Fitting an antibody to a clostridial DUF1273 protein

How does an antibody hold a surface where greasy side chains, exposed backbone and charges of both signs lie close together? Hydrophobic groups gain from being covered, but polar groups need new partners for any water they lose. That is the problem at this site on a DUF1273 domain-containing protein from Clostridia, where helix, strand and loop meet.

The target, which may be one domain of a longer protein: MPRESTACFTGHRPEKLPWGYNEADMRCFVLKAELSKMILQAYGCGYTHFIAGGALGADMYAAEAVLELKRTHTDITLELALPFPTFNMNLRGELRERFDTIVLRADKATVCAESYTPYAYMRRNAYMVDSSELLIAIYDHRPGGTKNTVEYARKKGRGIWLLHP

The starting antibody Fv: VH: EVQLVESGGGLVQPGGSLRLSCAASGFTSILYITHWVRQAPGKGLEWVASINALGTRTSYADSVKGRFTISADTSKNTAYLQMNSLRAEDTAVYYCARSYDYTIPGKGSGNGFRYWGQGTLVTVSS VL: DIQMTQSPSSLSASVGDRVTITCRASQSIGNDLAWYQQKPGKAPKLLIYSASNLQSGVPSRFSGSRSGTDFTLTISSLQPEDFATYYCQQFSGRRLLSTFGQGTKVEIK

The two are predicted to dock like this:
Amino acid sequence: MPRESTACFTGHRPEKLPWGYNEADMRCFVLKAELSKMILQAYGCGYTHFIAGGALGADMYAAEAVLELKRTHTDITLELALPFPTFNMNLRGELRERFDTIVLRADKATVCAESYTPYAYMRRNAYMVDSSELLIAIYDHRPGGTKNTVEYARKKGRGIWLLHP
Amino acid sequence: EVQLVESGGGLVQPGGSLRLSCAASGFTSILYITHWVRQAPGKGLEWVASINALGTRTSYADSVKGRFTISADTSKNTAYLQMNSLRAEDTAVYYCARSYDYTIPGKGSGNGFRYWGQGTLVTVSS
Amino acid sequence: DIQMTQSPSSLSASVGDRVTITCRASQSIGNDLAWYQQKPGKAPKLLIYSASNLQSGVPSRFSGSRSGTDFTLTISSLQPEDFATYYCQQFSGRRLLSTFGQGTKVEIK
């Protein structure tokens, strides 16, 4: 997929979101609606391939929003970028089924290391930014992996669109 | 450790049916594809059919289309090959195999069949 | 329909020899090619995937290369355990389609 038509996502895990794991919170519904609008705006700019990380929180929100828009925009594709092959295999119950459903519906999966290493998440984030022209970040400027990914995207000269949670 | 075990082979008359099973253990990822590959006595390997983990994508060799059906039961970590309208030329050892259903940056998309079972013999003879 | 033409069908070699087996795809397949070793009565074993990547646990004397639609498996110094039949395979995970070559039997001279 050409970099010029590819966008990727970064954002907080539930622990850093105002609603945590409670996705029935109205603020979460508002964020998901804004995320869907932003993905559609990116599509209008020529972005047709989207890369999401698969973690709980922002990553899954983004993957699911792309899959929903894909239903009515059949040239949209979703790639999952995972840090290692066993990522999320410790999830149980509904969370595991949610991840497995996203995996099933994605057009492609990329695994950035053959096994767990301390740096696998950073390599996955770099892969997403390196493969993309646009980063859509669910981000409130707090320190952590999301901040590091946004700063990496700036260093690489990528477009950056922000959503505040 | 990853293991694949085939079962269900045997002797069957032409026109008959058999159902092969491939039970997997030791896998920790949903990102896999299960394959059936057969080998007639003294002959080479022939790919037969493939199915992704959740059973939503399948493919068949032209030689078996319309007669064989591949299926999967993810809850049992098992894939099946239903073989109908069997012919003498279907006589072979049937292997199940698995490949990963993902790519690795810099290594391309051509993942090999990394895991193989021991095979189960199907003999189609009057 | 992609056909894989493998040559030679058999060869005789001595321990220490450099052995080369070739496989040609009937159309462009990129790097979607694997090599397998099979000993009598055993399941095939993956040696090389994506044309040139050595599978974990496979000795470094095995290597794979590509030139257009022509693919080569090389054994730099043949060992006694390498007498076997070798298969190439075109394989596409996106289409779930695969084709094996006819095989090359490597025999002791």

Every structure here is computed, and each swap's effect is inferred from how a predictive model rates the interface, with nothing measured. Antibody residues are labelled heavy or light and numbered sequentially along each chain.

At the start, heavy I30 rests on the target's helical V103, and heavy L54 and T56 on its L104. The third heavy loop follows a target strand, with heavy T103 pairing backbone to backbone with A109 and V111. Each mutant is compared with the incumbent, the best design so far.

The first mutant is heavy S29->F, at a serine that grazes target P85 and M89. The modelled interface is essentially unchanged, so the starting design stays. The ring reaches target L82, but heavy T103 loses a hydrogen bond to target T110 and heavy T56 leaves L104. Gains and losses may cancel.

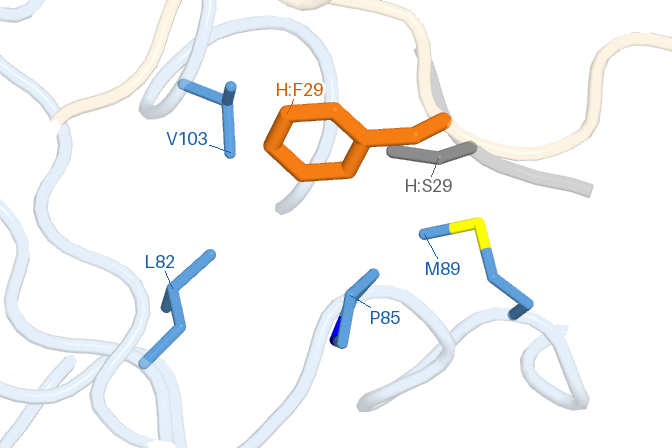
Heavy S29->F near target L82, P85 and M89, with the old side chain gray, the new one orange and the target blue. Each close-up shows one of several predicted models, with close polar atoms joined by dashes; the text goes by what most predictions agree on, which may be fewer bonds.

Light R94->K replaces an arginine that only brushes target D107. The modelled interface holds level, and the swap is dropped. The lysine finds no lasting partner, suggesting that this position contributes little.

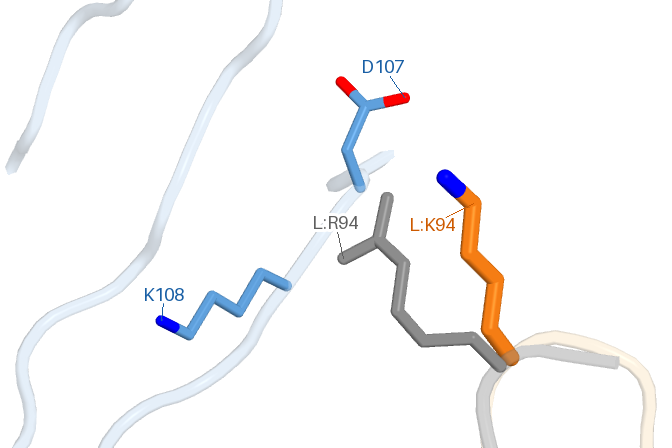
Light R94->K beside target D107 and K108.

Next come heavy L31->F and P105->I together. The leucine lightly touches target L82, V103, A109 and V111, while the proline sits against T110, C112 and Y127. The modelled interface deteriorates sharply. No reliable pose emerges, so neither swap can be blamed individually.

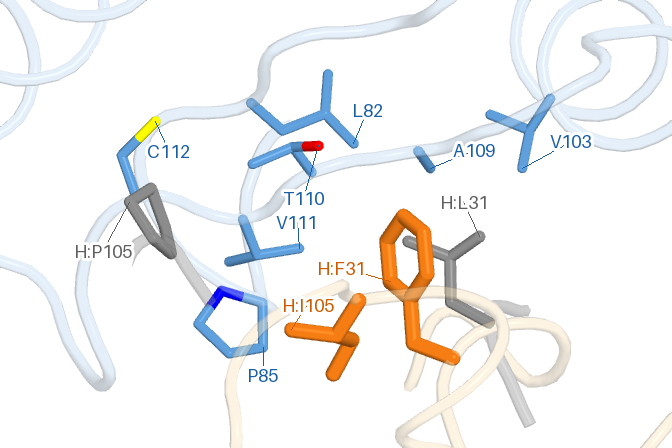
Heavy L31->F and P105->I among target L82, V103, T110 and C112.

Heavy P105->I is then paired with Y102->W, enlarging a tyrosine that lies on target P85, A109 and V111. The modelled interface deteriorates severely, again without a trustworthy pose. Both swaps are close to the backbone pairing at heavy T103, which extra bulk or the loss of proline's rigidity could disturb.

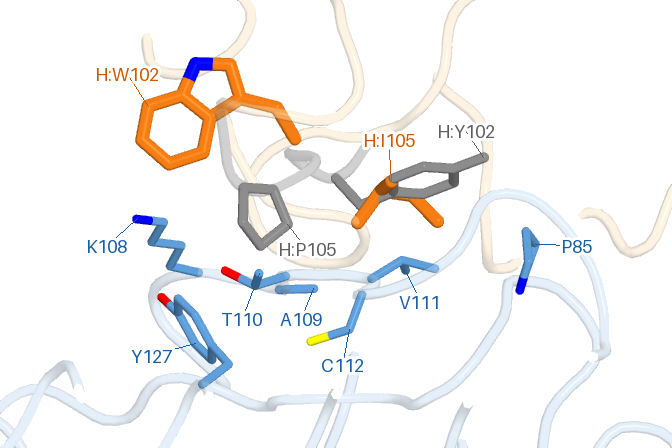
Heavy Y102->W and P105->I, laid onto the earlier pose, by target P85, V111, C112 and Y127.

Heavy L31->H changes only the leucine that skims the hydrophobic patch around target L82 and V103. A steep deterioration of the modelled interface follows. Histidine does pack against V103, but a flat, polar ring probably suits these surroundings poorly. Even a light contact can be selective.

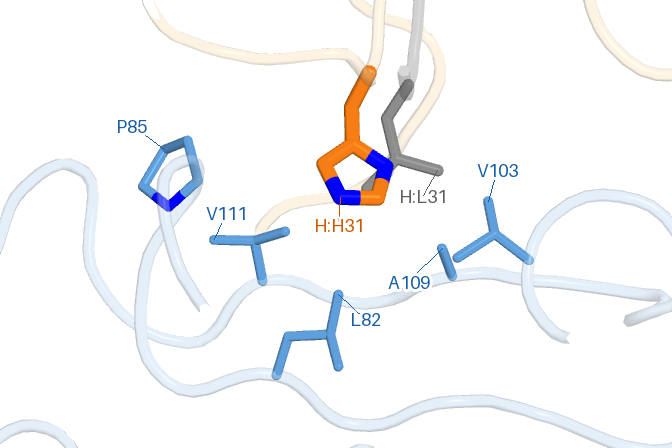
Heavy L31->H facing target L82, V103 and A109.

The next mutant combines heavy T28->Q, L54->K and K107->R. The threonine barely reaches target T86 and M89, the leucine covers L104, and the lysine forms a salt bridge with E114. The modelled interface improves, and all three swaps enter the incumbent.

Heavy Q28 now hydrogen bonds to target R96 and the backbone of P85 and F87, while lying against M89. Heavy K54 still covers L104, and heavy R107 keeps the salt bridge. Heavy I30 also gains target F99, and heavy L31 settles onto L82 and P85. Glutamine's long reach and ability to both donate and accept hydrogen bonds offer an attractive explanation, but this mutant cannot apportion credit.

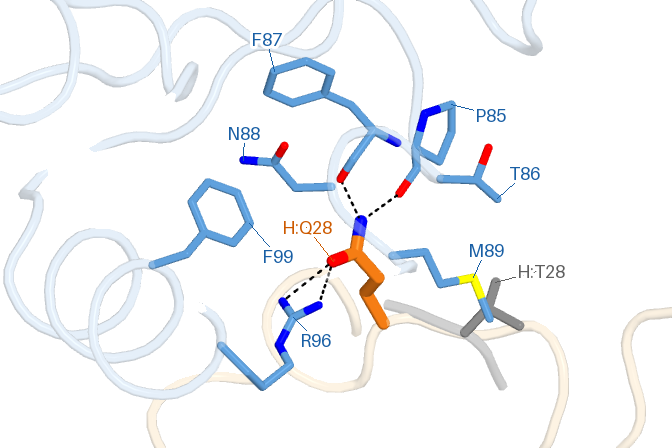
Heavy T28->Q beside target P85, F87, M89 and R96.

Heavy L31->P alters the leucine now seated on target L82 and P85. The modelled interface deteriorates badly. The proline contacts target V103 and A109 instead, the pose shifts, and heavy Q28 loses M89 and its bonds to the target backbone. Proline's short reach and constrained backbone probably reposition the loop.

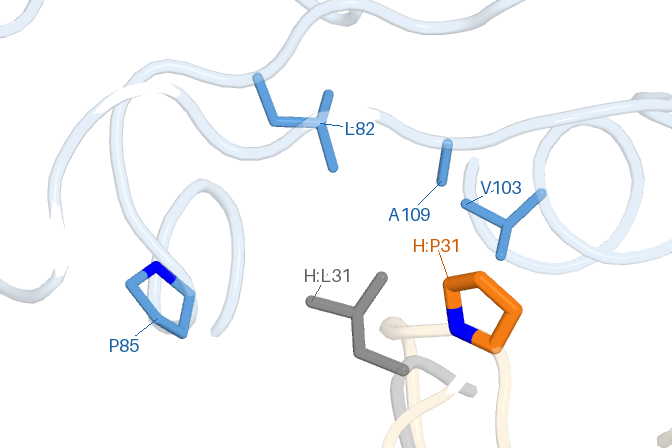
Heavy L31->P near target L82, P85, V103 and A109.

Heavy Q28->T and L31->F together change the glutamine bonded to the target loop and the leucine on L82 and P85. Here the modelled interface deteriorates greatly. Threonine keeps target M89 and bonds to R96 through its own backbone, but misses the P85 and F87 backbone. Phenylalanine touches L82, V103 and A109, while heavy I30 loses F99. Either swap could be responsible, though the results at heavy 31 all fit a preference for leucine's shape.

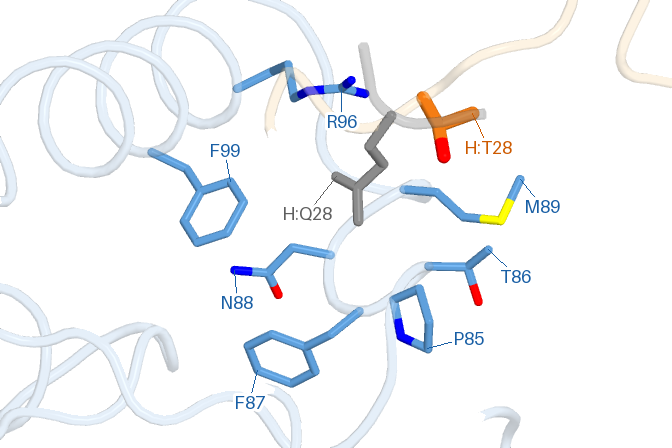
Heavy Q28->T near target P85, F87, M89 and R96.

Heavy F27->L trims a residue that just grazes target M89. This time the modelled interface improves, and the leucine is carried forward. It touches M89 just as faintly, so the contacts do not explain the gain.

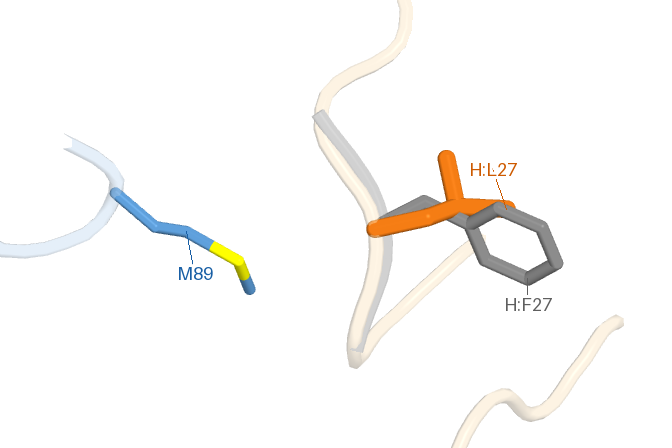
Heavy F27->L next to target M89.

Heavy L27->A, Y102->W and P105->L follow as a set. The leucine is at the edge of target M89, the tyrosine on A109 and V111, and the proline on T110, C112 and Y127. The modelled interface deteriorates drastically, leaving no dependable pose. Every mutant lacking this proline has behaved that way, though each carries other swaps too.

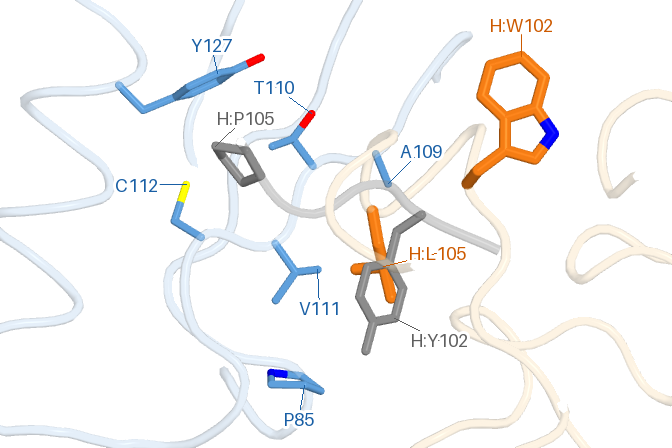
Heavy Y102->W and P105->L, laid onto the earlier pose, by target A109, V111, C112 and Y127.

Heavy L27->P comes with I104->V, changing residues in faint contact with target M89 and with V111 and E114, respectively. The modelled interface deteriorates. Valine keeps the same weak contacts, whereas proline grazes target T86 and neighbouring heavy Q28 loses M89 and its bonds to the target backbone. That rearrangement makes the proline the likelier cause.

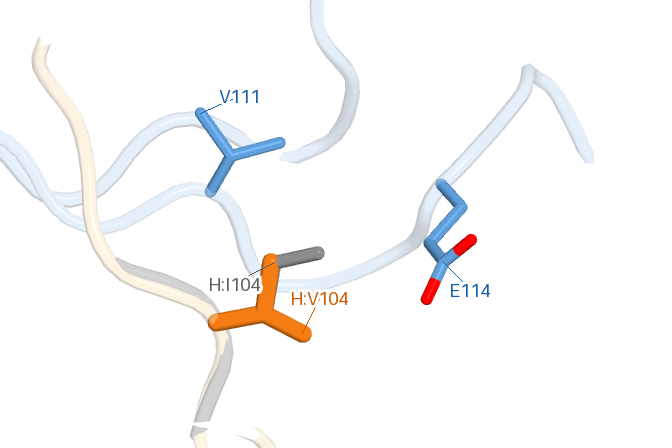
Heavy I104->V near target V111 and E114.

Heavy I104->V is next combined with G110->F. The isoleucine skims target V111 and E114, and the glycine has no steady target contact. The modelled interface improves, and both swaps join the incumbent. Valine only brushes V111 and phenylalanine makes no lasting contact, so the contacts reveal neither the reason nor which swap matters.

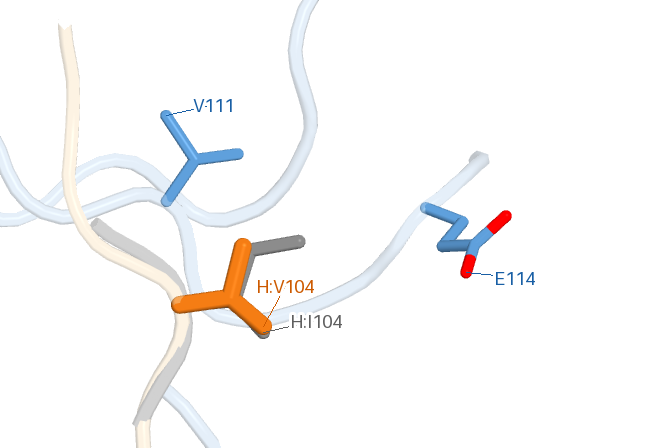
Heavy I104->V with target V111 and E114.

Heavy I30->V and D101->L change an isoleucine spanning target F99, D100, V103 and L104, and an aspartate barely touching A109. The result is a deterioration of the modelled interface. Valine no longer reaches F99, and leucine finds no partner. Heavy K54 also loses L104 and a hydrogen bond it makes by now to the target's A106 backbone. Reduced helix coverage is a plausible cause, but the swaps are not separated.

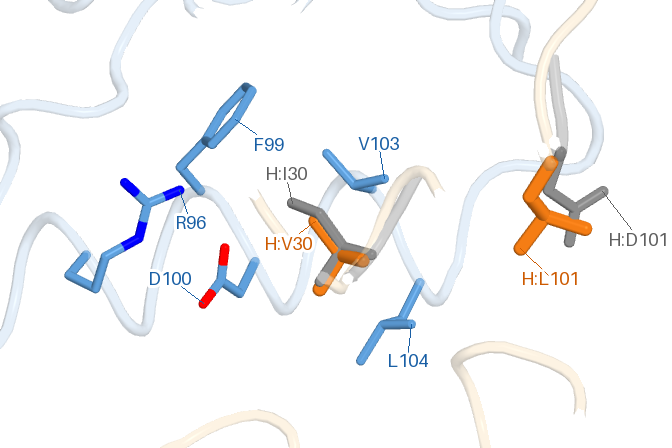
Heavy I30->V and D101->L with target F99, D100, V103 and L104.

Heavy K54->L and Y100->H replace the lysine on target L104 and A106, and a tyrosine with no steady target contact. The modelled interface deteriorates with this pair. Leucine retains L104 but cannot supply the hydrogen bond, while histidine stays out of contact. The lost bond may be the cause, though histidine could act indirectly.

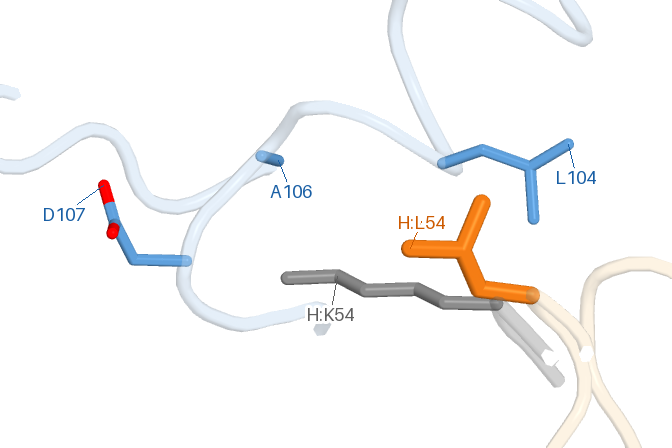
Heavy K54->L by target L104, A106 and D107.

Heavy Q28->R and I30->R replace the glutamine bonded to target P85, F87 and R96 and the isoleucine lying across the helix. The modelled interface deteriorates dramatically. Both arginines form salt bridges with target D100, but heavy R28 sits close to the like-charged R96, and heavy R30 gives up F99 and V103. Repulsion and lost hydrophobic packing probably outweigh the new ion pairs.

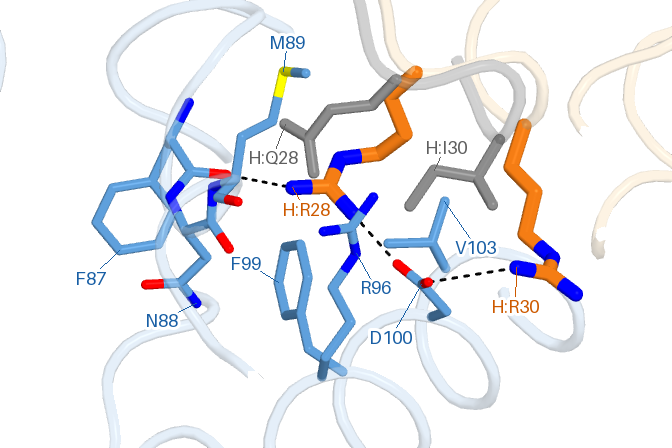
Heavy Q28->R and I30->R among target F87, R96, F99, D100 and V103.

Heavy K54->L alone removes the lysine that covers target L104 and bonds to the A106 backbone. The modelled interface deteriorates, so lysine stays. Leucine keeps only the L104 contact. Lysine probably suits this spot because its carbon chain packs while its amine donates a hydrogen bond.

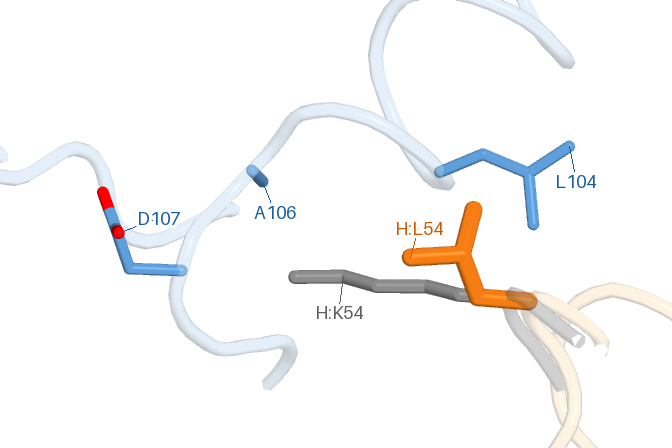
Heavy K54->L alone, beside target L104, A106 and D107.

The best design overall carries heavy F27->L, T28->Q, L54->K, I104->V, K107->R and G110->F. Its modelled interface is confidently predicted and greatly improved over the start.

Its sequence: VH: EVQLVESGGGLVQPGGSLRLSCAASGLQSILYITHWVRQAPGKGLEWVASINAKGTRTSYADSVKGRFTISADTSKNTAYLQMNSLRAEDTAVYYCARSYDYTVPGRGSFNGFRYWGQGTLVTVSS VL: DIQMTQSPSSLSASVGDRVTITCRASQSIGNDLAWYQQKPGKAPKLLIYSASNLQSGVPSRFSGSRSGTDFTLTISSLQPEDFATYYCQQFSGRRLLSTFGQGTKVEIK

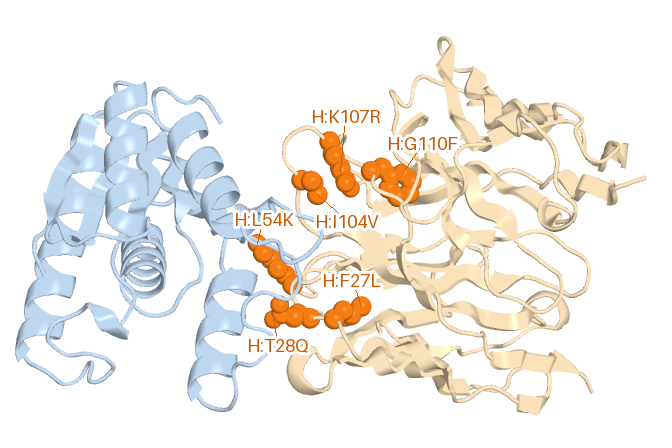
The final complex, with the target pale blue, the antibody pale orange and side chains that differ from the start as orange spheres.

For this target, the predictions favor aliphatic side chains on the hydrophobic patches: isoleucine at heavy 30 across target F99, V103 and L104, and leucine at heavy 31 on L82 and P85. Beside these they favor long polar side chains that reach the target backbone: lysine at heavy 54 for A106 and, with less direct evidence, glutamine at heavy 28 for P85 and F87. Along the strand, the favored design keeps heavy Y102, T103 and P105 around the backbone pairing with target A109 and V111, plus a positive charge at heavy 107 for E114. It also carries heavy L27, V104 and F110, which make little or no contact.

The predictions argue against rings at heavy 31. From combined swaps, they also caution against proline at heavy 27, shortening heavy I30, enlarging heavy Y102, replacing heavy P105, and chasing target D100 with arginines that crowd R96 or uncover the helix.